User: The surface this antibody Fv covers takes in strands, nearby loops and a helical stretch of its target, a PemK-like, MazF-like toxin of a type II toxin-antitoxin system from Haloferacales.

The target sequence is MLLEQGAIIWAVDPFKDNGEGRPWLVIGNSEAPFHGEQYICLALTSKTYHDEALPLREDDYDDAPLSMQSHIMPWSVATIERKDIERYVTAVGRHPLEKALERLGRYIDIDD

The starting Fv is VH: QVQLLESGAELARPGASVKLSCKASGYTFSKFSMQWVRQRPGQGLEWIGAILTFGGDTRYSQKFKGKATLTADTSSSTASMQLSSLASEDSAVYYCARDGPVIAYWGQGTSVTVSS VL: DIQMTQSPSSLSASLGGKVTITCKANQDIDNMLAWYQHKPGKGPRLLIYYGSILHSGISSRFSGSGSGRDYSFSISNLEPEDAATYYCLQSIKSPLTFGGGTKLEIK

Co-folded model of the target and the binder:
Amino acid sequence: MLLEQGAIIWAVDPFKDNGEGRPWLVIGNSEAPFHGEQYICLALTSKTYHDEALPLREDDYDDAPLSMQSHIMPWSVATIERKDIERYVTAVGRHPLEKALERLGRYIDIDD
Amino acid sequence: QVQLLESGAELARPGASVKLSCKASGYTFSKFSMQWVRQRPGQGLEWIGAILTFGGDTRYSQKFKGKATLTADTSSSTASMQLSSLASEDSAVYYCARDGPVIAYWGQGTSVTVSS
Amino acid sequence: DIQMTQSPSSLSASLGGKVTITCKANQDIDNMLAWYQHKPGKGPRLLIYYGSILHSGISSRFSGSGSGRDYSFSISNLEPEDAATYYCLQSIKSPLTFGGGTKLEIK
């Protein structure tokens, strides 16, 4: 079975060398190479606040909300390997996912 | 309402195997991981491992690799733990717990007694 | 592995009193710490998560605080039902690890 887009997982943070986990939003779809063995994700945060971060409201979750006020960081992209996923936490609906992808798209468009 | 109902007490001889079950209700079983924890007599709580229920991926404490095997059946919303090659030190109460944003929902515990 | 050192291992207190239990991690756990009450014959009961957040339905007599490596848990206005064993649990990193437990007796 594969993780669906919009799943929120707890997985090892590849930017830290200590095995520490953090929450990630799955944004990759089934057409990505190696989908299922790795997932394209955006990091979530409750600590750092930036105007470009996307707040998650209680009604954005398809299931239980995260315990702290959380934001999607649409610039914080990583490929998360299946072996590094510790647990499945919750999920968001279509709307927050669409906003995140739209915001990421702005950052990776070709410069004029 | 989330509920985890564990199987009944087990009495086993050394060298046998037992399979403990944890039936979940009140939530979408495949969306959450299941944790397994034990408590030996007179001791504290000890993490055994976890299963990511929709894909069947497992994580084990090093101590329990080769001892415990975690499985999940999404069609029956049941997580299971098989304990193999039982010894007296495996006598304990075994708990399942649903993980999500927080580990809040626990089964009542299954007592396993291994005696010669 | 993250080691959780919980203190004290046991204590005895009077009704209406207050007790404090501590857990110290051997590395920063970033508030990924929960406190549980455990009574014989029952599953553990979540009281506090993320270091300080009271779980739904739990009395405000329970509280948690701390950050980094050092965490505290308190029960005020002790009631007979508070007699139990209490555990901290870190969840920032696998394997998940519990503190050694604190057995609370009410005299």

How does the Fv sit on that surface?

Model: The heavy chain lies along target residues R82 to V89, while the light chain reaches W10, N18 to G21, K47, S67 and M68. H: and L: mark heavy and light chain residues, target residues have no prefix, and numbering is sequential along each chain. All structures and binding effects here are computed, with no experimental test.

User: What does H:L52Y do?

Model: This variant is predicted to bind much more weakly than the start. In CDR-H2, leucine rests against I85 and E86. With tyrosine, the complex has no reliable modelled arrangement, so a poor fit for the larger ring is only an inference.

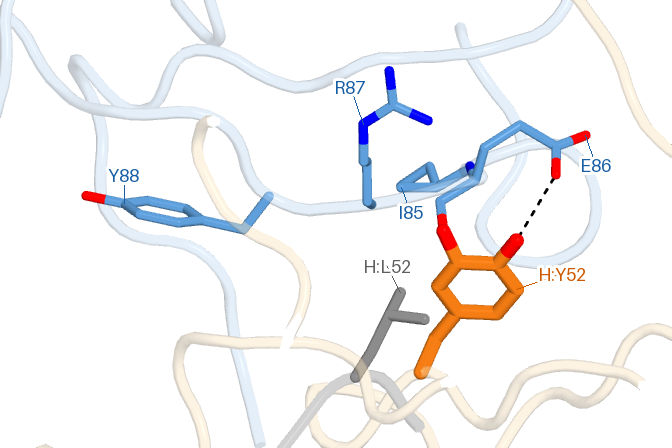
H:L52Y beside I85, E86, R87 and Y88, with the old side chain gray, the new one orange and target residues blue. The close-ups each come from a single predicted structure, whose polar contacts are dashed; only those that persist from model to model count as bonds in the text.

User: And L:I92N, in CDR-L3?

Model: Predicted binding is far weaker. Isoleucine lies against E20, and its backbone hydrogen-bonds to that of G21. The asparagine variant cannot be placed reliably; perhaps a branched, nonpolar side chain helps hold the backbones together.

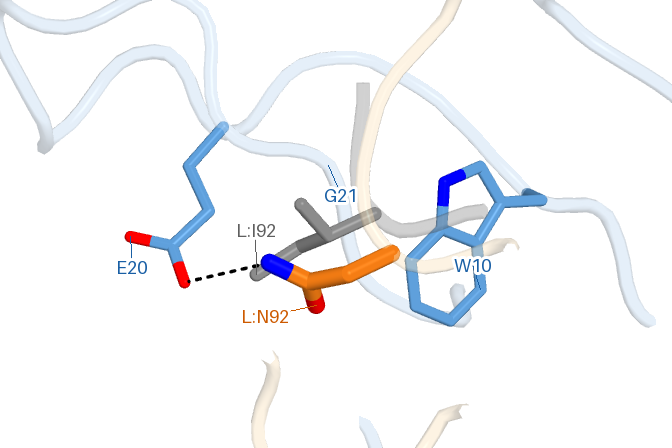
L:I92N with W10, E20 and G21.

User: What about H:G100L?

Model: It is expected to bind much more weakly. This CDR-H3 glycine just grazes R87, Y88 and V89. Leucine leaves the docking uncertain, possibly because the loop needs glycine's small size or backbone freedom.

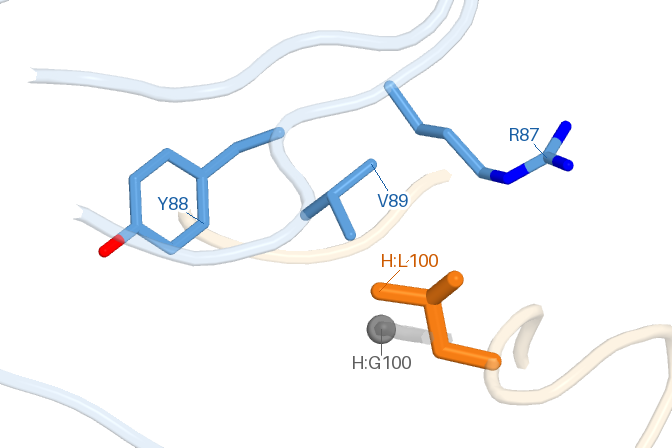
H:G100L near R87, Y88 and V89.

User: How does L:Y49L fare?

Model: It is predicted to bind much more tightly and becomes the incumbent, the best design so far and the base for further replacements. The framework tyrosine presses against S67, whereas leucine only brushes it. L:Y50 now meets S67, and H:R59 exchanges a hydrogen bond to the R82 backbone for a salt bridge with E86. Removing bulk may let the Fv settle better.

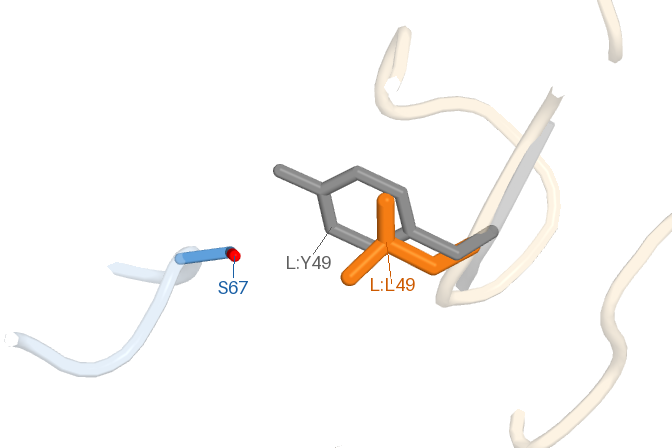
L:Y49L next to S67.

User: What happens with H:F32Y?

Model: Predicted binding is about the same, so the incumbent stays. Either ring in this CDR-H1 position lies against Y88. Tyrosine adds a hydrogen bond to D63, which may merely repay the cost of displacing water.

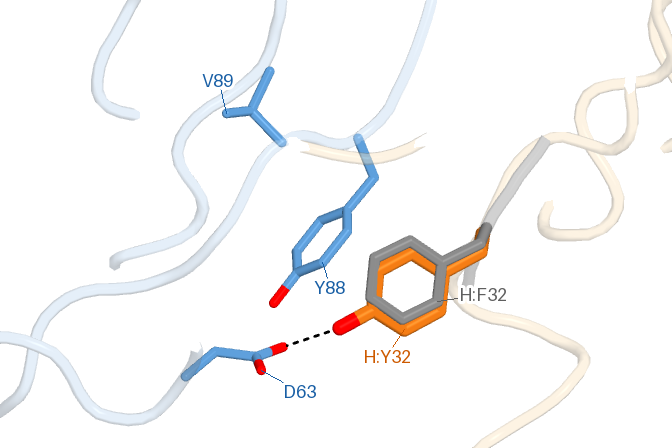
H:F32Y with D63, Y88 and V89.

User: And H:D99Q?

Model: The prediction is much weaker binding. Glutamine still touches R87 but, being neutral, cannot keep aspartate's salt bridge to it. The H:K31 bridge to D63, the H:R59 bridge to E86 and the H:G100 backbone bond to R87 also go. New light chain backbone bonds to R87 and W10 apparently do not compensate.

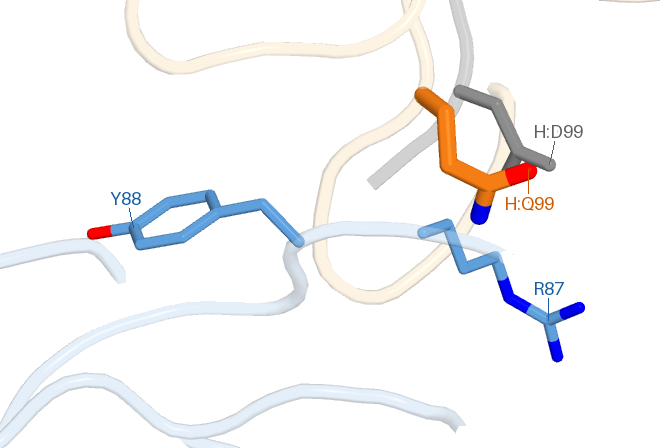
H:D99Q beside R87 and Y88.

User: What does H:S33R do?

Model: That variant is predicted to bind far more weakly. In the incumbent, this CDR-H1 serine skims E86 and R87. Arginine yields no dependable placement, and its length and its positive charge near R87 are both plausible causes.

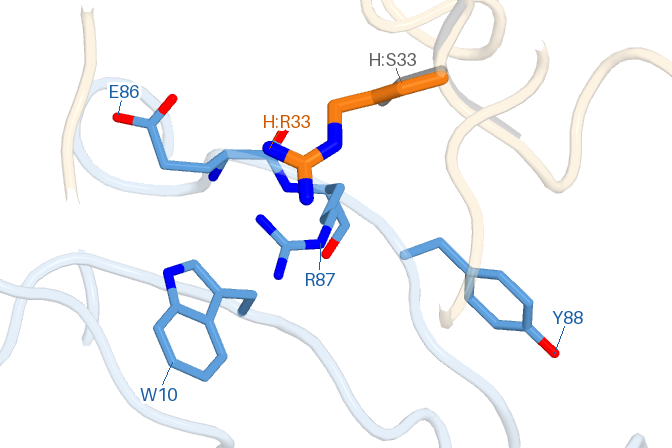
H:S33R laid onto the incumbent's pose, with W10, E86, R87 and Y88.

User: How about L:K93D?

Model: Much weaker binding is expected. The CDR-L3 lysine hydrogen-bonds to the N18 backbone and lies along G19 and E20. The variant's position is unresolved, but a short, negative side chain would probably lose that reach and repel E20.

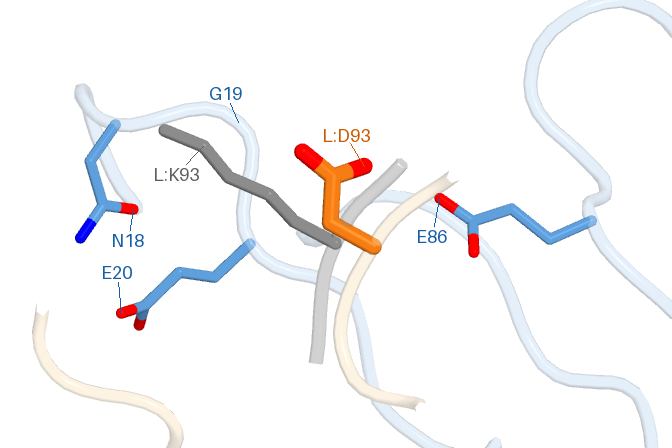
L:K93D near N18, G19, E20 and E86.

User: And H:K31V?

Model: With valine, the Fv is predicted to bind much more weakly. Both residues touch Y88 from CDR-H1, but only lysine forms a salt bridge with D63, making that lost pairing the likely cause.

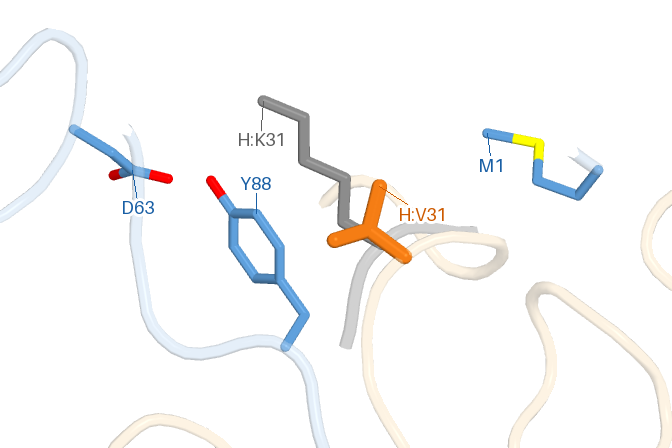
H:K31V with M1, D63 and Y88.

User: What does L:L49G do?

Model: It is predicted to bind far more weakly than the incumbent. Leucine's light touch on S67 vanishes, as does the H:G100 backbone bond to R87, although H:F54 and H:P101 gain contacts. Since leucine outperforms both tyrosine and glycine, a medium-sized side chain may best support the surrounding loops.

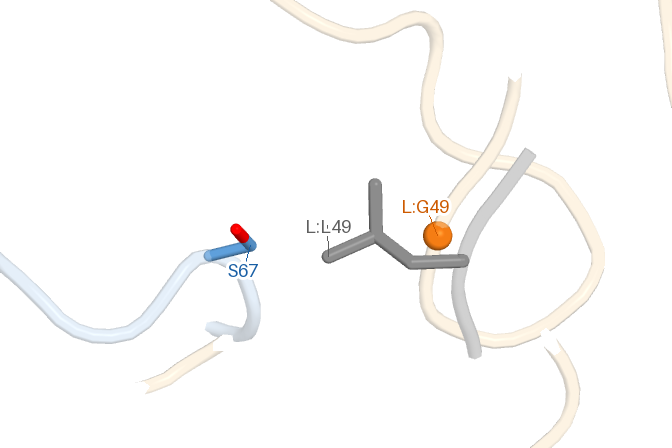
L:L49G next to S67.

User: What about H:L52Y now that L:Y49L is present?

Model: Again, predicted binding is much weaker. Tyrosine touches I85 and R87 instead of I85 and E86. L:Q27 gains a hydrogen bond to E20, but H:R59 loses its bond to the I85 backbone and H:G100 its bond to R87. The ring seems to disturb the fit along this stretch.

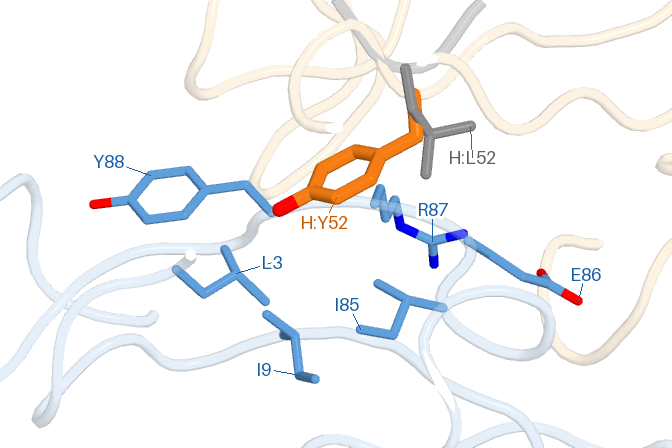
H:L52Y among L3, I9, I85, E86, R87 and Y88.

User: And L:S94R?

Model: This variant is predicted to bind more tightly and becomes the incumbent. The CDR-L3 serine hydrogen-bonds to E86; arginine lies against it and forms a salt bridge, suggesting a benefit from complementary charge. H:R59 also regains the R82 backbone, and H:F54 makes a backbone bond with M1.

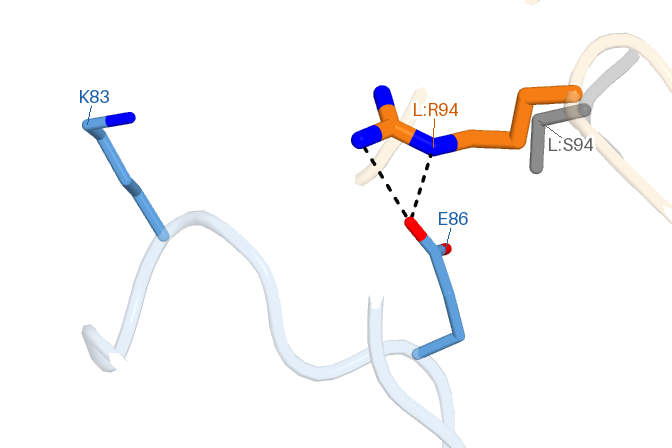
L:S94R with K83 and E86.

User: How does H:D57Q fare?

Model: It is expected to bind much more weakly. Aspartate in CDR-H2 rests on R82, in the helix, and forms a salt bridge with it. No trustworthy arrangement emerges for neutral glutamine, which suggests that the charge helps anchor this edge.

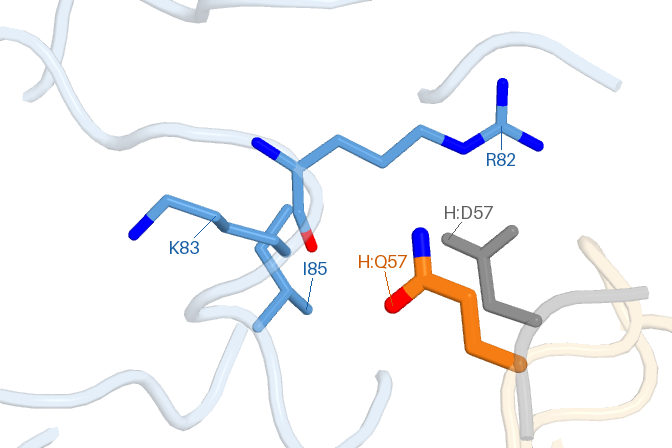
H:D57Q near R82, K83 and I85.

User: What happens with H:P101E?

Model: Tighter binding is predicted, making this the new incumbent. The CDR-H3 proline touches V89, whereas glutamate lies along L66 and S67 and hydrogen-bonds to the backbone and side chain of S67. Proline has no such polar group, and the new bonds appear to outweigh the loss of the H:F54 backbone bond to M1.

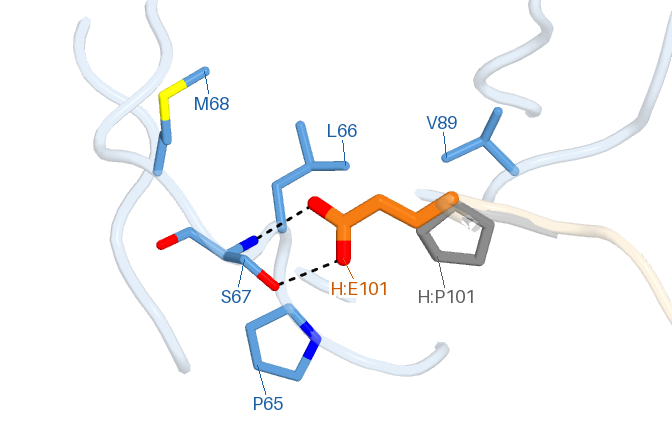
H:P101E with P65, L66, S67, M68 and V89.

User: And H:F54P?

Model: Predicted binding is essentially unchanged, and the incumbent stays. Phenylalanine covers M1 and L3 from CDR-H2, while proline only grazes L2, and H:G55 loses its backbone bond to R82. The contacts do not explain why this costs so little.

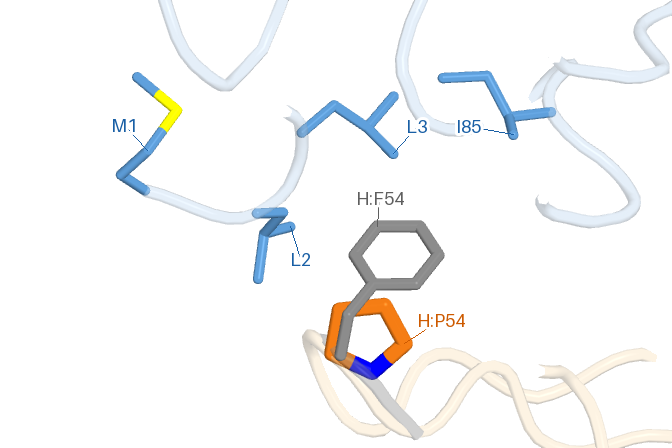
H:F54P near M1, L2, L3 and I85.

User: What about L:D30E?

Model: It is predicted to bind about as tightly as the incumbent, which is kept. The longer acid in CDR-L1 switches its salt bridge from K47 to K16 and approaches the like-charged E20; H:G55 again loses its bond to R82. One lysine partner seems to substitute for the other.

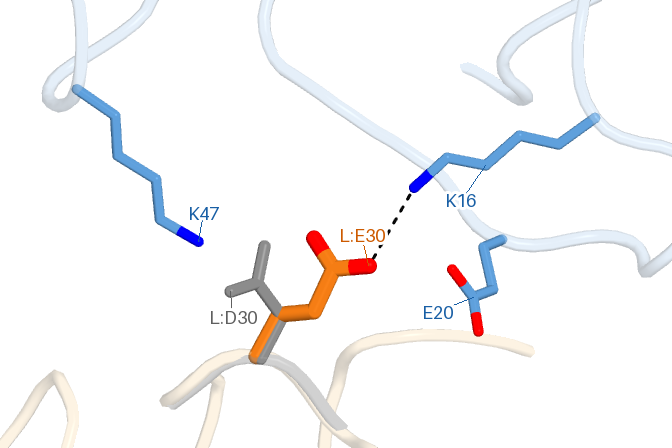
L:D30E with K16, E20 and K47.

User: And L:I92D?

Model: Weaker binding is predicted. Aspartate keeps neither the E20 contact nor the G21 backbone bond and finds no lasting partner. L:D30 ends up near E20, and heavy chain contacts with R82 and R87 thin out. As with asparagine, a small polar residue seems a poor substitute for isoleucine.

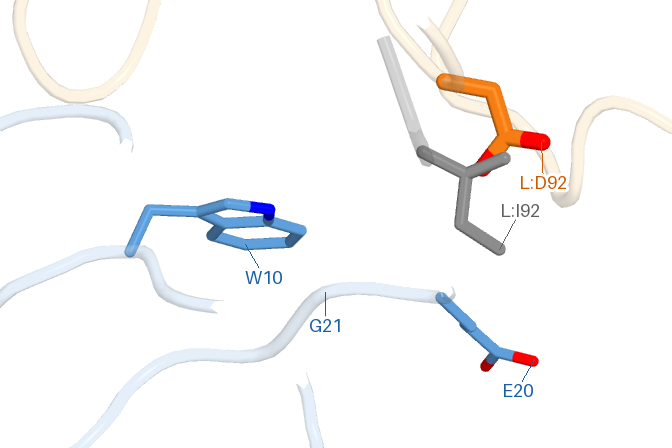
L:I92D with W10, E20 and G21.

User: What does H:S33Y do?

Model: The variant is predicted to bind more weakly. Serine by now hydrogen-bonds to the E86 backbone and touches R87. Tyrosine touches both but forfeits the bond, and although H:E101 gains V89, H:L52 comes off I85 and E86, and H:D57 no longer rests on R82. Taken with arginine, this suggests little room for bulk.

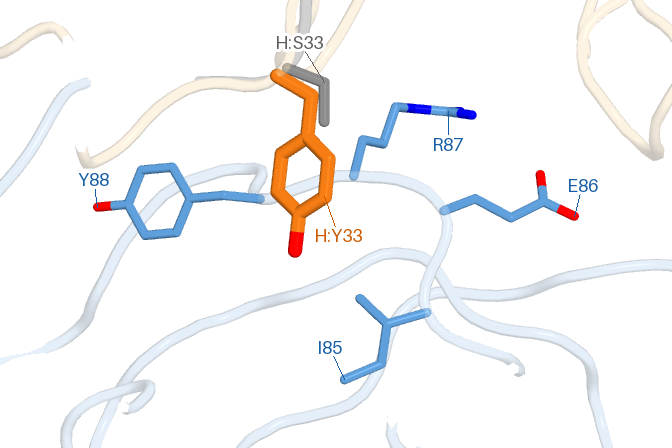
H:S33Y beside I85, E86, R87 and Y88.

User: Which design is best overall?

Model: The incumbent carrying L:Y49L, L:S94R and H:P101E. It is predicted to bind much more tightly than the start, with a confidently modelled interface.

Its sequence is VH: QVQLLESGAELARPGASVKLSCKASGYTFSKFSMQWVRQRPGQGLEWIGAILTFGGDTRYSQKFKGKATLTADTSSSTASMQLSSLASEDSAVYYCARDGEVIAYWGQGTSVTVSS VL: DIQMTQSPSSLSASLGGKVTITCKANQDIDNMLAWYQHKPGKGPRLLILYGSILHSGISSRFSGSGSGRDYSFSISNLEPEDAATYYCLQSIKRPLTFGGGTKLEIK

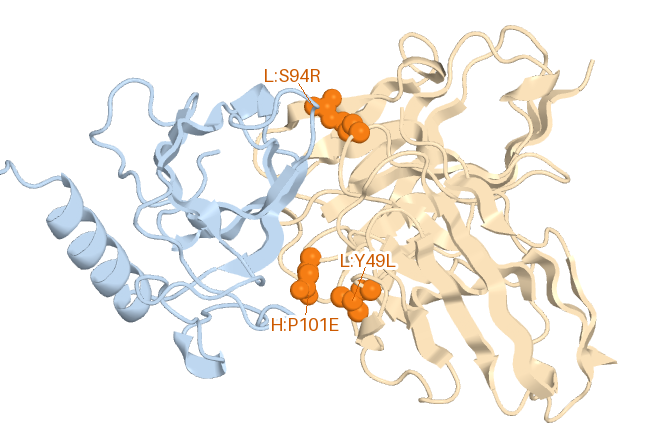
The whole final complex, with the target pale blue, the binder pale orange and side chains that differ from the start as orange spheres.

User: What does this target want from a binder?

Model: The predictions favor matched charges and a close fit along R82 to V89: acids at H:57 for R82 and H:99 for R87, and arginine at L:94 for E86. H:R59 bonds to the backbone of this stretch, though no variant tests it. Beside it, they favor small residues at H:33 and H:100 and leucine at H:52.

Around that core, they favor glutamate at H:101 for S67, medium-sized leucine at L:49, and isoleucine at L:92 with lysine at L:93 for the N18 to G21 loop. Lysine is also preferred at H:31, although its D63 bridge is absent from the final model. H:32, H:54 and L:30 each tolerate the replacement tried.

The changes to avoid, by these predictions, are neutralizing the acids that face the arginines, adding bulk against I85 to V89, putting aspartate at L:92 or L:93, and stripping L:49 down to glycine.